# Substitutions in a nanobody designed against a Bifidobacterium endonuclease

The target is an endonuclease from *Bifidobacterium*, possibly a single domain of it.

Target sequence: MLDRNWRSRYGELDVVALSPERTVLFVEVKTRRGIRYGVPQEAVTARKQANLRRAGVQWLLAAEHRLSHNGIRFDVISIVVPAGGKPVVRHIREAF

Starting nanobody, numbered sequentially along the chain: EVQLVESGGGLVQAGGSLRLSCVASGITDGLDYMAWYRQPPGNERDWVATIFRGKPNYADSVKGRFTVSRDNAKNTLYLQMNSLEPEDTATYYCWDFMDNIWGQGTLVTVSS

A model of the two together, with the target as the first chain:
């Protein structure tokens, strides 16, 4: 993990990581509690997607984050904690 | 549909100059959010330069030698490469990071 909870004027990057293939991963973590199993989790809006892309590139442009990389990818980790049940975790690769 | 087409690559002697073009169509945010990457033969793609909100930023290895510019009327991004070295040999790609679209690339070979 390279970073977490990094803030820019465009929003917050929840997790920044580097894949073994040297792709920089920006991971949005969404958690919902108290919902019944099977209720669809809300998608990241088009506006939020655009702002997260801007924030991700700002992260890369910061001098303290200069690293060799071959591109970026945006993933979503969805965590649903149902009432009385165990958390369900999904990792959606290249979500946007 | 977003399309990016690079051109201007070729063979050049060390110390020489070359200008690459990236013609864009259908891009969402104009030429304000674009990048150049390069992939040396047998190696991974690596960052060269970015325009963010219209302002250029450069990798340390090319700063002072490469310049990014735009012609918004022609919807074209340029990479002016001066003082070329054999280590600059690569396929050069333009990238629209807002639409996540890459061009097909243009080959630059710098001979010693």
């Amino acid at each position: 993990m390279l970073d977490r909870n990094w803030r820019s004027r465009y929003g917050e990057l929840d997790v920044v990581a580097l894949s073994p293939e040297r792709t920089v991963l920006f991971v949005e973590v969404k958690t919902r509690r108290g919902i019944r199993y099977g209720v669809p989790q809300e998608a990241v809006t088009a506006r939020k997607q655009a702002n997260l892309r801007r924030a991700g590139v700002q992260w890369l442009l910061a001098a303290e984050h200069r690293l060799s990389h071959n591109g970026i990818r945006f993933d979503v980790i969805s965590i649903v904690v149902p009432a009385g049940g165990k958390p369900v975790v999904r990792h959606i690769r290249e979500a946007f | 549909e977003v399309q990016l087409v690079e051109s201007g690559g070729g063979l050049v002697q060390a110390g020489g100059s070359l200008r690459l073009s990236c013609v864009a169509s259908g891009i969402t945010d104009g030429l304000d959010y674009m990048a150049w990457y390069r992939q040396p033969p047998g190696n991974e793609r690596d960052w060269v330069a970015t325009i963010f909100r219209g302002k250029p930023n450069y990798a340390d290895s090319v700063k002072g030698r490469f310049t990014v510019s735009r012609d918004n009327a022609k919807n074209t991004l340029y990479l002016q490469m001066n003082s070329l070295e054999p280590e600059d040999t690569a396929t050069y790609y333009c990238w629209d990071f807002m639409d996540n679209i890459w061009g097909q690339g243009t080959l630059v070979t710098v001979s010693s």

All structures and effects on binding described here are computed predictions, not measurements.

## 1. Y33D/R53K/K55E

In the starting binder, Y33 in CDR1 rests against target R54. In CDR2, R53 lies near the like-charged target R9, and K55 has no stable partner.

Computed binding goes down, and the starting design remains the current lead. D33 forms a salt bridge with target R54, but binder D29 loses its own, and K53 now crowds that arginine. The round may simply exchange one salt bridge for another while relocating a repulsion.

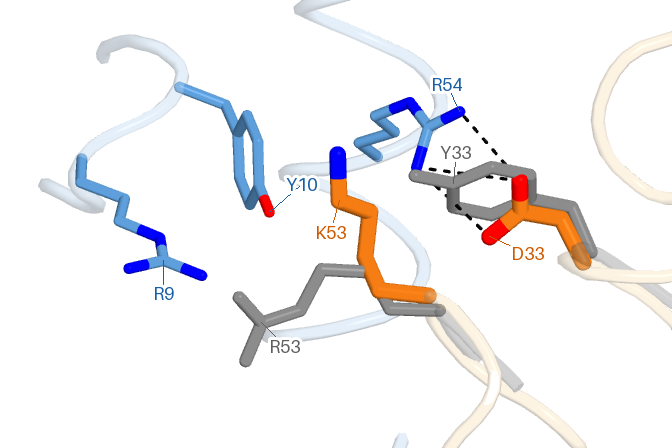
R53K and Y33D near target R9, Y10 and R54, with old side chains gray, new ones orange and target residues blue. The close-ups each come from a single predicted structure, whose polar contacts are dashed; the description keeps to bonds found in a majority of the models.

## 2. Y33D/F52D/N100K

Binder Y33 contacts target R54, F52 in CDR2 lies across target Y10, R54, V57, Q58 and L61, and N100 in CDR3 touches target R53.

Computed binding goes up, making this variant the current lead. D52 forms a salt bridge with target R9 and a hydrogen bond with Q58, while still touching L61. D33 meets target V57, and K100 reaches target F96 despite the nearby positive charge of target R53. Framework residues E44 and D46 gain salt bridges to target R22. Better charge pairing plausibly helps, although no substitution is isolated.

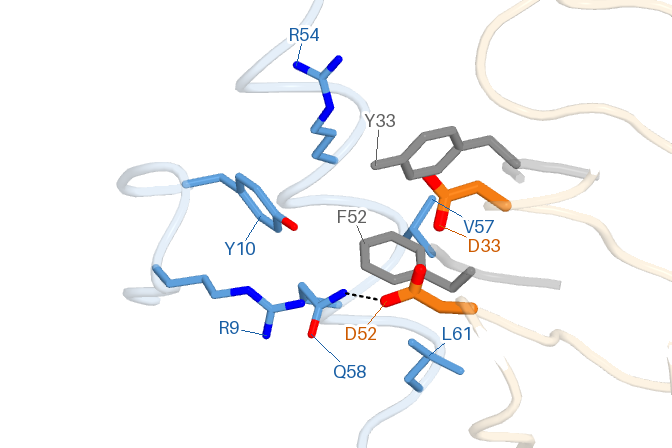
F52D and Y33D with target R9, Y10, R54, V57, Q58 and L61.

## 3. T28G/I51R/P56T

Binder T28 in CDR1 makes no lasting contact, while I51 and P56 in CDR2 only graze target L61.

Again computed binding goes up, and all three substitutions are carried forward. The new residues touch no more than the old ones, but binder T50 now also packs against target L60. The effect may be indirect, through the way the loops settle.

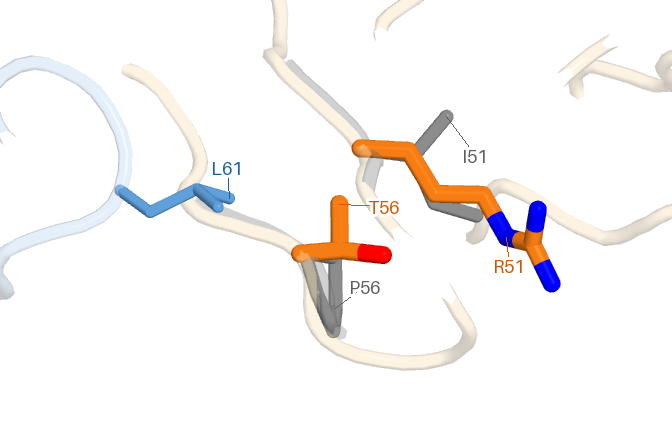
I51R and P56T beside target L61.

## 4. R51Q/N57F/Y58D

Binder R51 brushes target L61. N57, also in CDR2, hydrogen-bonds to target R66 and the backbone of L60, A62 and H65, and packs against L61. The backbone of binder Y58 bonds to target R66.

Computed binding goes down, so the current lead stands. F57 rests on target L61 and R66 but cannot replace the amide's hydrogen bonds. D58 scarcely reaches R66, Q51 has no partner, and framework D60 loses its salt bridge to R66. Loss of this polar network is the likely cost.

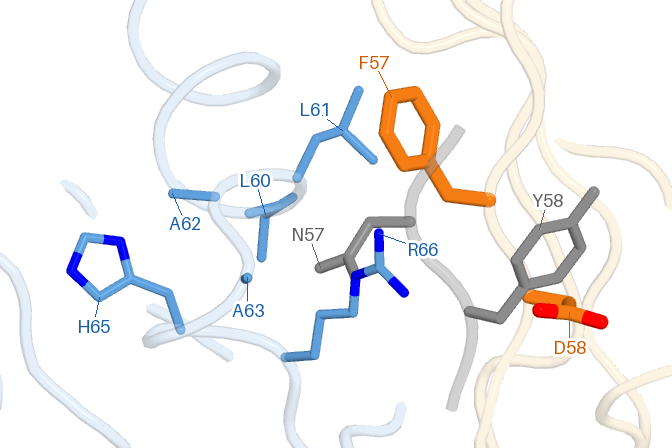
N57F and Y58D with target L60, L61, A62, A63, H65 and R66.

## 5. R53W/T56I/F97L

Binder R53 has no stable contact, and T56 skims target L61. F97 in CDR3 packs against target V57, L60 and I72, and its backbone bonds to target R53.

Computed binding goes down sharply, and the variant is dropped. No reliable complex is predicted, so new contacts cannot be read. F97L is a reasonable suspect, since it alters the only closely engaged residue of the three.

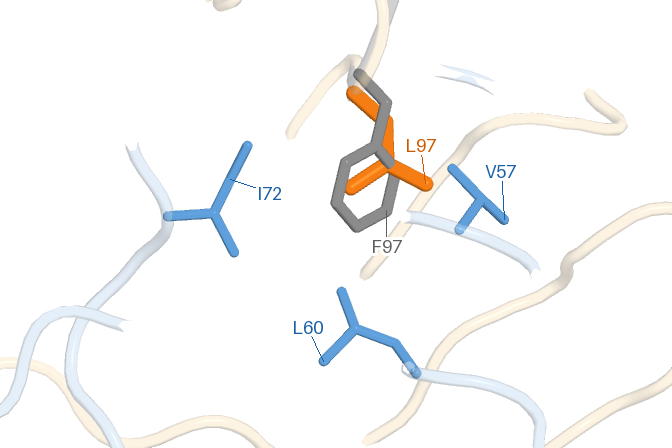
F97L near target V57, L60 and I72, with the variant laid onto the earlier design's pose.

## 6. D52H/W95I

Binder D52 pairs with target R9, bonds to Q58 and touches L61. W95 in CDR3 lightly contacts target I72.

This pair sends computed binding down and is not kept. H52 hydrogen-bonds to target Y10 and Q58 and packs against Y10, V57 and L61, but the salt bridge is gone. I95 loses touch with the target, and binder T50 leaves L61. The extra packing may be a poor exchange for the charge pair.

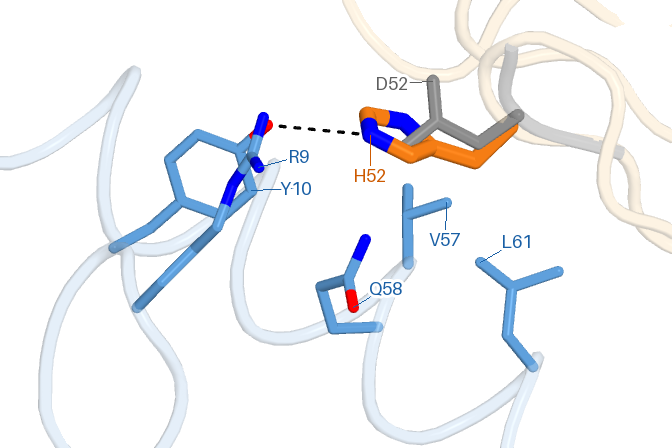
D52H with target R9, Y10, V57, Q58 and L61.

## 7. T50L/F97L

Binder T50 in CDR2 sits against target L60 and L61, and F97 covers target V57, L60 and I72.

Computed binding goes down steeply, leaving the current lead in place. L50 retains both leucine contacts, but L97 no longer reaches L60, and binder N57 loses its bond to the backbone of target H65. More bulk at 50 may displace CDR2, while leucine at 97 may cover the hydrophobic patch less fully.

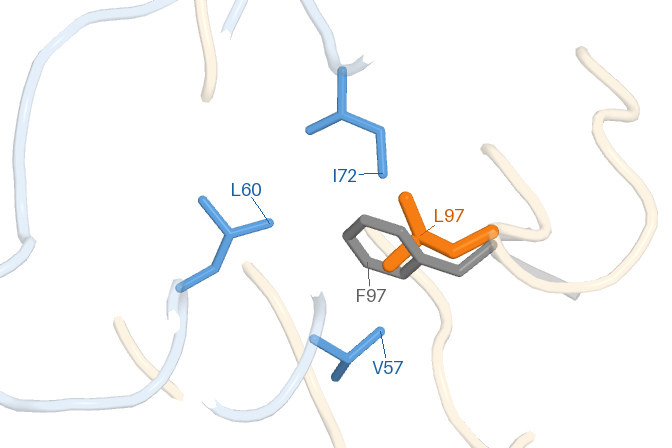
F97L with target V57, L60 and I72.

## 8. D52Y/N57K/K100N

Binder D52 holds target R9 and Q58, N57 bonds to the target backbone and R66, and K100 rests against target R53.

A large fall in computed binding rules the variant out. It has no dependable pose. Removing the acid beside target R9 and the amide beside R66 plausibly undoes both polar anchors of CDR2.

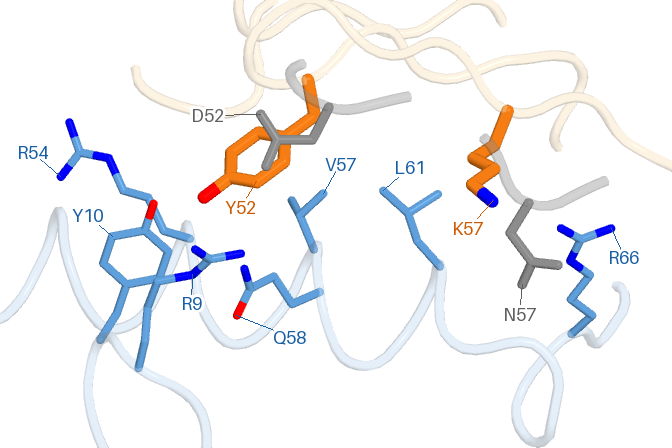
D52Y and N57K near target R9, Y10, R54, V57, Q58, L61 and R66.

## 9. D52Y/F97Y/K100Y

Tyrosine replaces binder D52, the partner of target R9; F97, which lies on target V57, L60 and I72; and K100, beside target R53.

Computed binding goes far down, and the current lead is retained. Y97 preserves the old contacts, and Y100 hydrogen-bonds to target E94 and the backbone of I72. Y52 bonds to target Y10 and packs broadly, but forfeits the R9 salt bridge and Q58 hydrogen bond. That loss may matter, as may a hydroxyl introduced into the hydrophobic patch at 97.

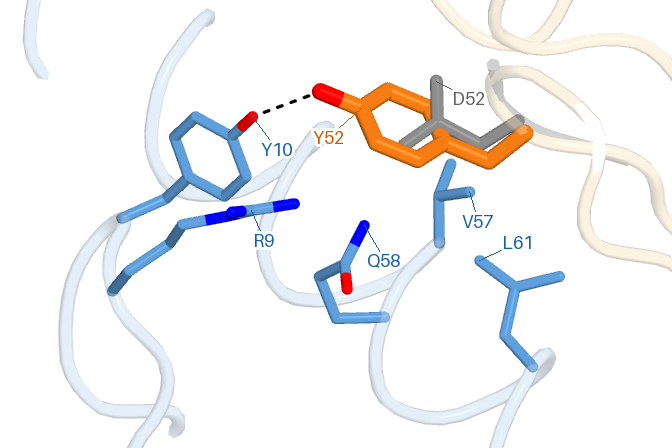
D52Y with target R9, Y10, V57, Q58 and L61.

## 10. D29A/L31I

In CDR1 of the binder, D29 now only grazes target R54, and L31 has no persistent contact.

Computed binding goes up, and this variant becomes the current lead. Neither new residue engages the target, although binder W95 packs more closely against target I72. A small repositioning is possible, but the contacts offer no clear explanation.

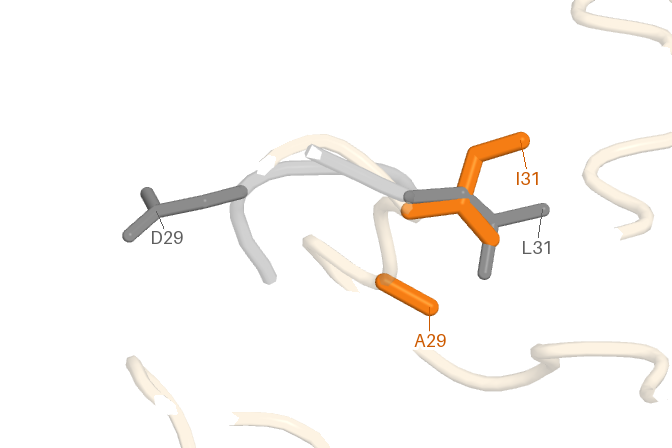
D29A and L31I, with the old binder laid onto the new pose and no target residue close enough to draw.

## 11. R53K/G54T/K55E

Binder R53 and G54 lack stable partners, and K55 brushes target L61.

Computed binding is essentially unchanged, and the current lead stays. The contacts are also unchanged. This part of CDR2 probably lies far enough outside the interface to accept even a charge reversal here.

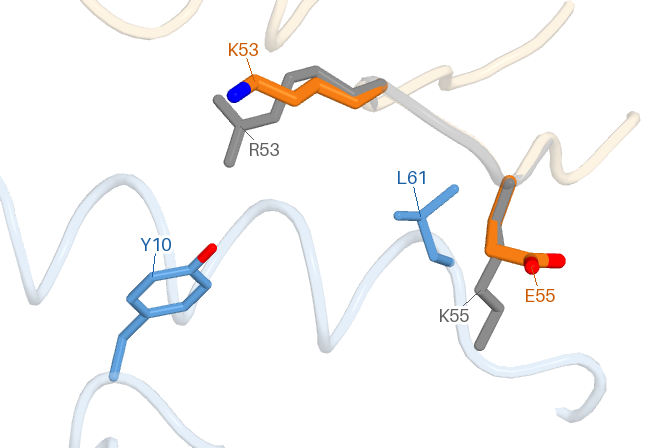
K55E and R53K near target Y10 and L61.

## 12. K55S/Y58R

Binder K55 lightly touches target L61, and Y58 bonds through its backbone to target R66.

Computed binding holds steady, so neither substitution is adopted. S55 packs against L61, and R58 keeps the bond to R66. Because that bond uses the main chain, it can presumably survive a different side chain.

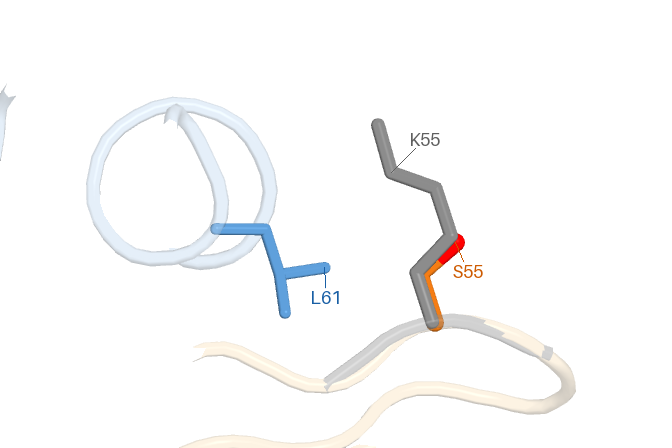
K55S beside target L61.

## 13. R51I/R53K/K55E

Binder R51 and K55 skim target L61, while R53 has no regular contact.

Computed binding goes down heavily, and the variant is discarded. No credible pose emerges. The old contacts do not explain this, particularly as R53K and K55E were tolerated in round 11.

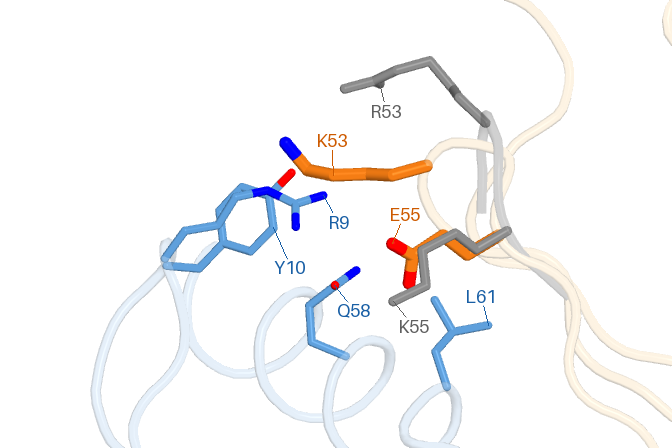
R53K and K55E near target R9, Y10, Q58 and L61, with the variant laid onto the earlier design's pose.

## 14. R51I/R53K/D99K

Binder R51 grazes target L61, and neither R53 nor D99 in CDR3 has a stable partner.

Computed binding stays about level, and the current lead is kept. The new residues remain peripheral, although binder T50 loses target L60 and N57 loses its bond to target R66. Since R51I is tolerated here, the fall in round 13 seems to depend on the combination.

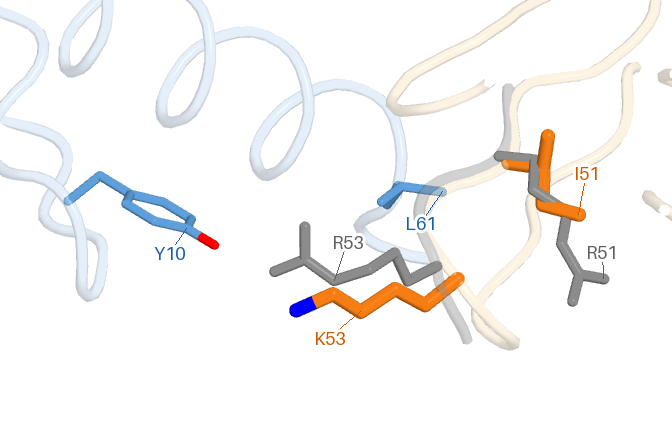
R51I and R53K near target Y10 and L61.

## 15. D52P/K55I

Binder D52 engages target R9, Q58 and L61, whereas K55 only brushes L61.

Computed binding goes down by a wide margin, and the pair is rejected. P52 touches target V57 and L61 but makes no polar bonds, and I55 remains marginal. Binder N57 loses its bonds to the backbone of target A62 and H65. Proline probably both removes the charge pair and distorts the loop.

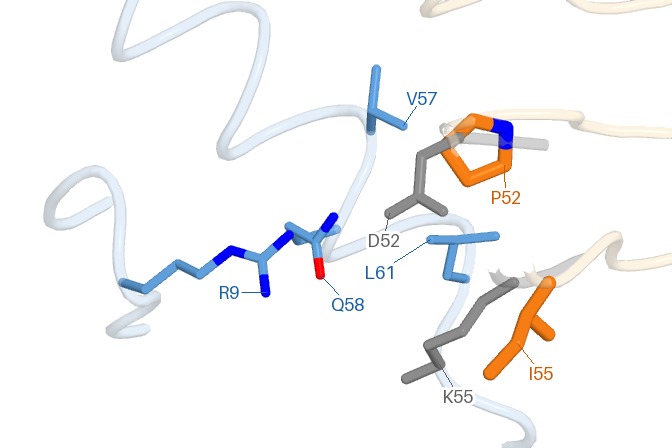
D52P and K55I with target R9, V57, Q58 and L61.

## 16. D52E/N57I/F97R

Binder D52 pairs with target R9, N57 bonds to the target backbone and R66, and F97 covers target V57, L60 and I72.

The result is a steep drop in computed binding, with no change of lead. The complex cannot be placed with confidence. Isoleucine lacks a hydrogen-bonding side chain, and arginine would bring charge onto a hydrophobic patch, so the conservative D52E cannot be judged separately.

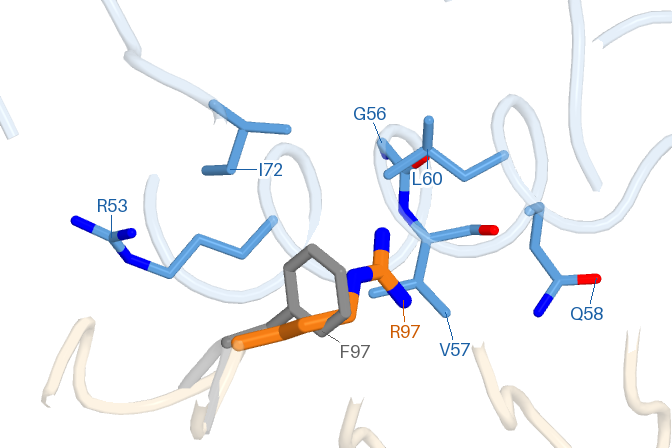
F97R near target R53, G56, V57, Q58, L60 and I72, with the variant laid onto the earlier design's pose.

## 17. T50N/Y58F

Binder T50 packs against target L60 and L61, and the backbone of Y58 bonds to target R66.

Computed binding goes down markedly, and both substitutions are set aside. N50 keeps only L60, F58 loses the bond to R66, and binder N57 releases target H65. Given that position 58 accepted arginine, a polar amide against the leucines is the likelier cause.

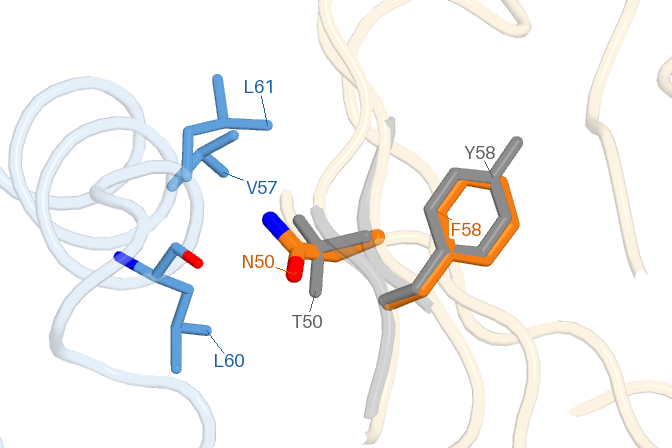
T50N and Y58F with target V57, L60 and L61.

## 18. T50F/K100Q

Binder T50 contacts target L60 and L61, and K100 lies against the like-charged target R53.

Computed binding goes down a long way, so the current lead remains. F50 touches target L60 and H69 but leaves L61, while Q100 packs against target R53 and F74. Binder D33 loses target V57, and N57 loses its bond to target A62. The ring may be too large, shifting the binder off its seat.

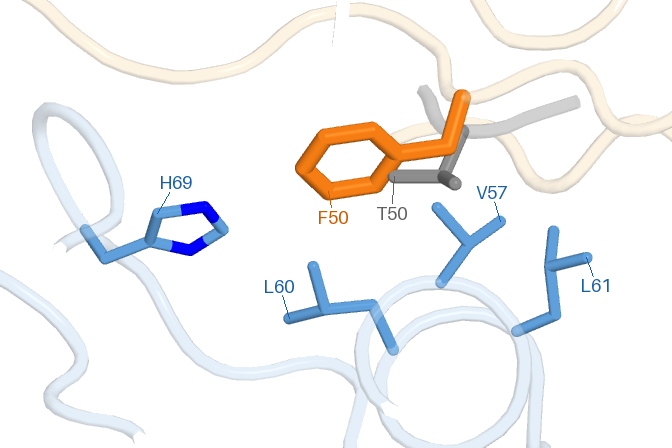
T50F with target V57, L60, L61 and H69.

## 19. T50S/F97S/K100D

Binder T50 and F97 together cover target V57, L60, L61 and I72, and K100 neighbors target R53.

Computed binding goes down severely, and the variant is not retained. No trustworthy pose is found. The serines probably strip away hydrophobic packing that an acid near target R53 cannot make up for.

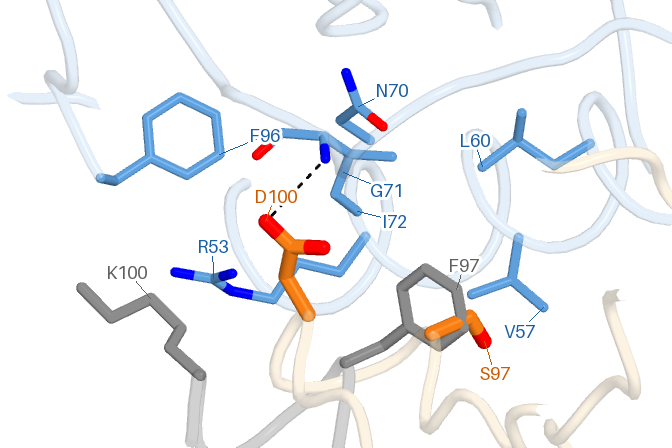
F97S and K100D near target R53, V57, L60, N70, G71, I72 and F96, with the variant laid onto the earlier design's pose.

## The resulting design and what the target favors

The best design overall comes from round 10 and carries T28G/D29A/L31I/Y33D/I51R/F52D/P56T/N100K. Its computed binding is far above that of the start, and its interface is predicted with confidence.

Final nanobody: EVQLVESGGGLVQAGGSLRLSCVASGIGAGIDDMAWYRQPPGNERDWVATRDRGKTNYADSVKGRFTVSRDNAKNTLYLQMNSLEPEDTATYYCWDFMDKIWGQGTLVTVSS

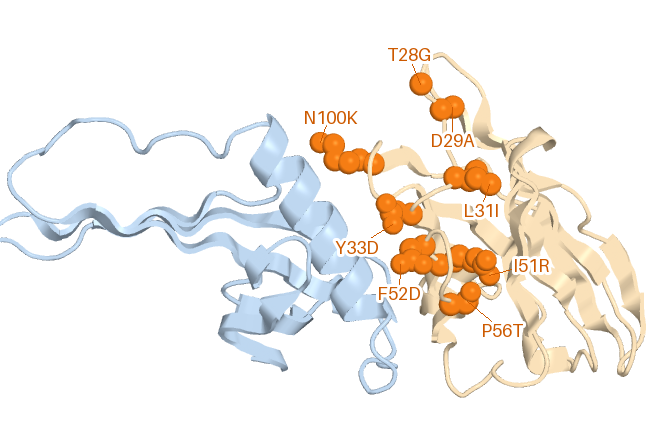
The whole final complex, with the target pale blue, the binder pale orange and side chains that differ from the start as orange spheres.

The predictions favor a closely fitted hydrophobic center bordered by polar contacts, although every substitution was tested alongside others. At the center, binder position 97 appears to need phenylalanine against target V57, L60 and I72, and position 50 a compact threonine against L60 and L61. Binder W95 adds packing on target I72, and M98 on target A50, R53 and R54.

Around this center, the models favor aspartate at binder position 52, facing target R9 and Q58, and asparagine at 57, bonding to the target backbone and R66. The framework contributes too: acidic E44 and D46 pair with target R22, D60 pairs with target R66, and Y37, R45 and W47 hold the target loop around H69 and N70. Lysine at binder position 100 accompanies the best designs, but its own contribution is unresolved.

Peripheral CDR1 and CDR2 positions offer the most room for change, though tolerated substitutions do not always combine. The predictions argue against resizing binder position 50, shrinking 97 or making it polar, and trading the polar bonds of 52 or 57 for extra packing.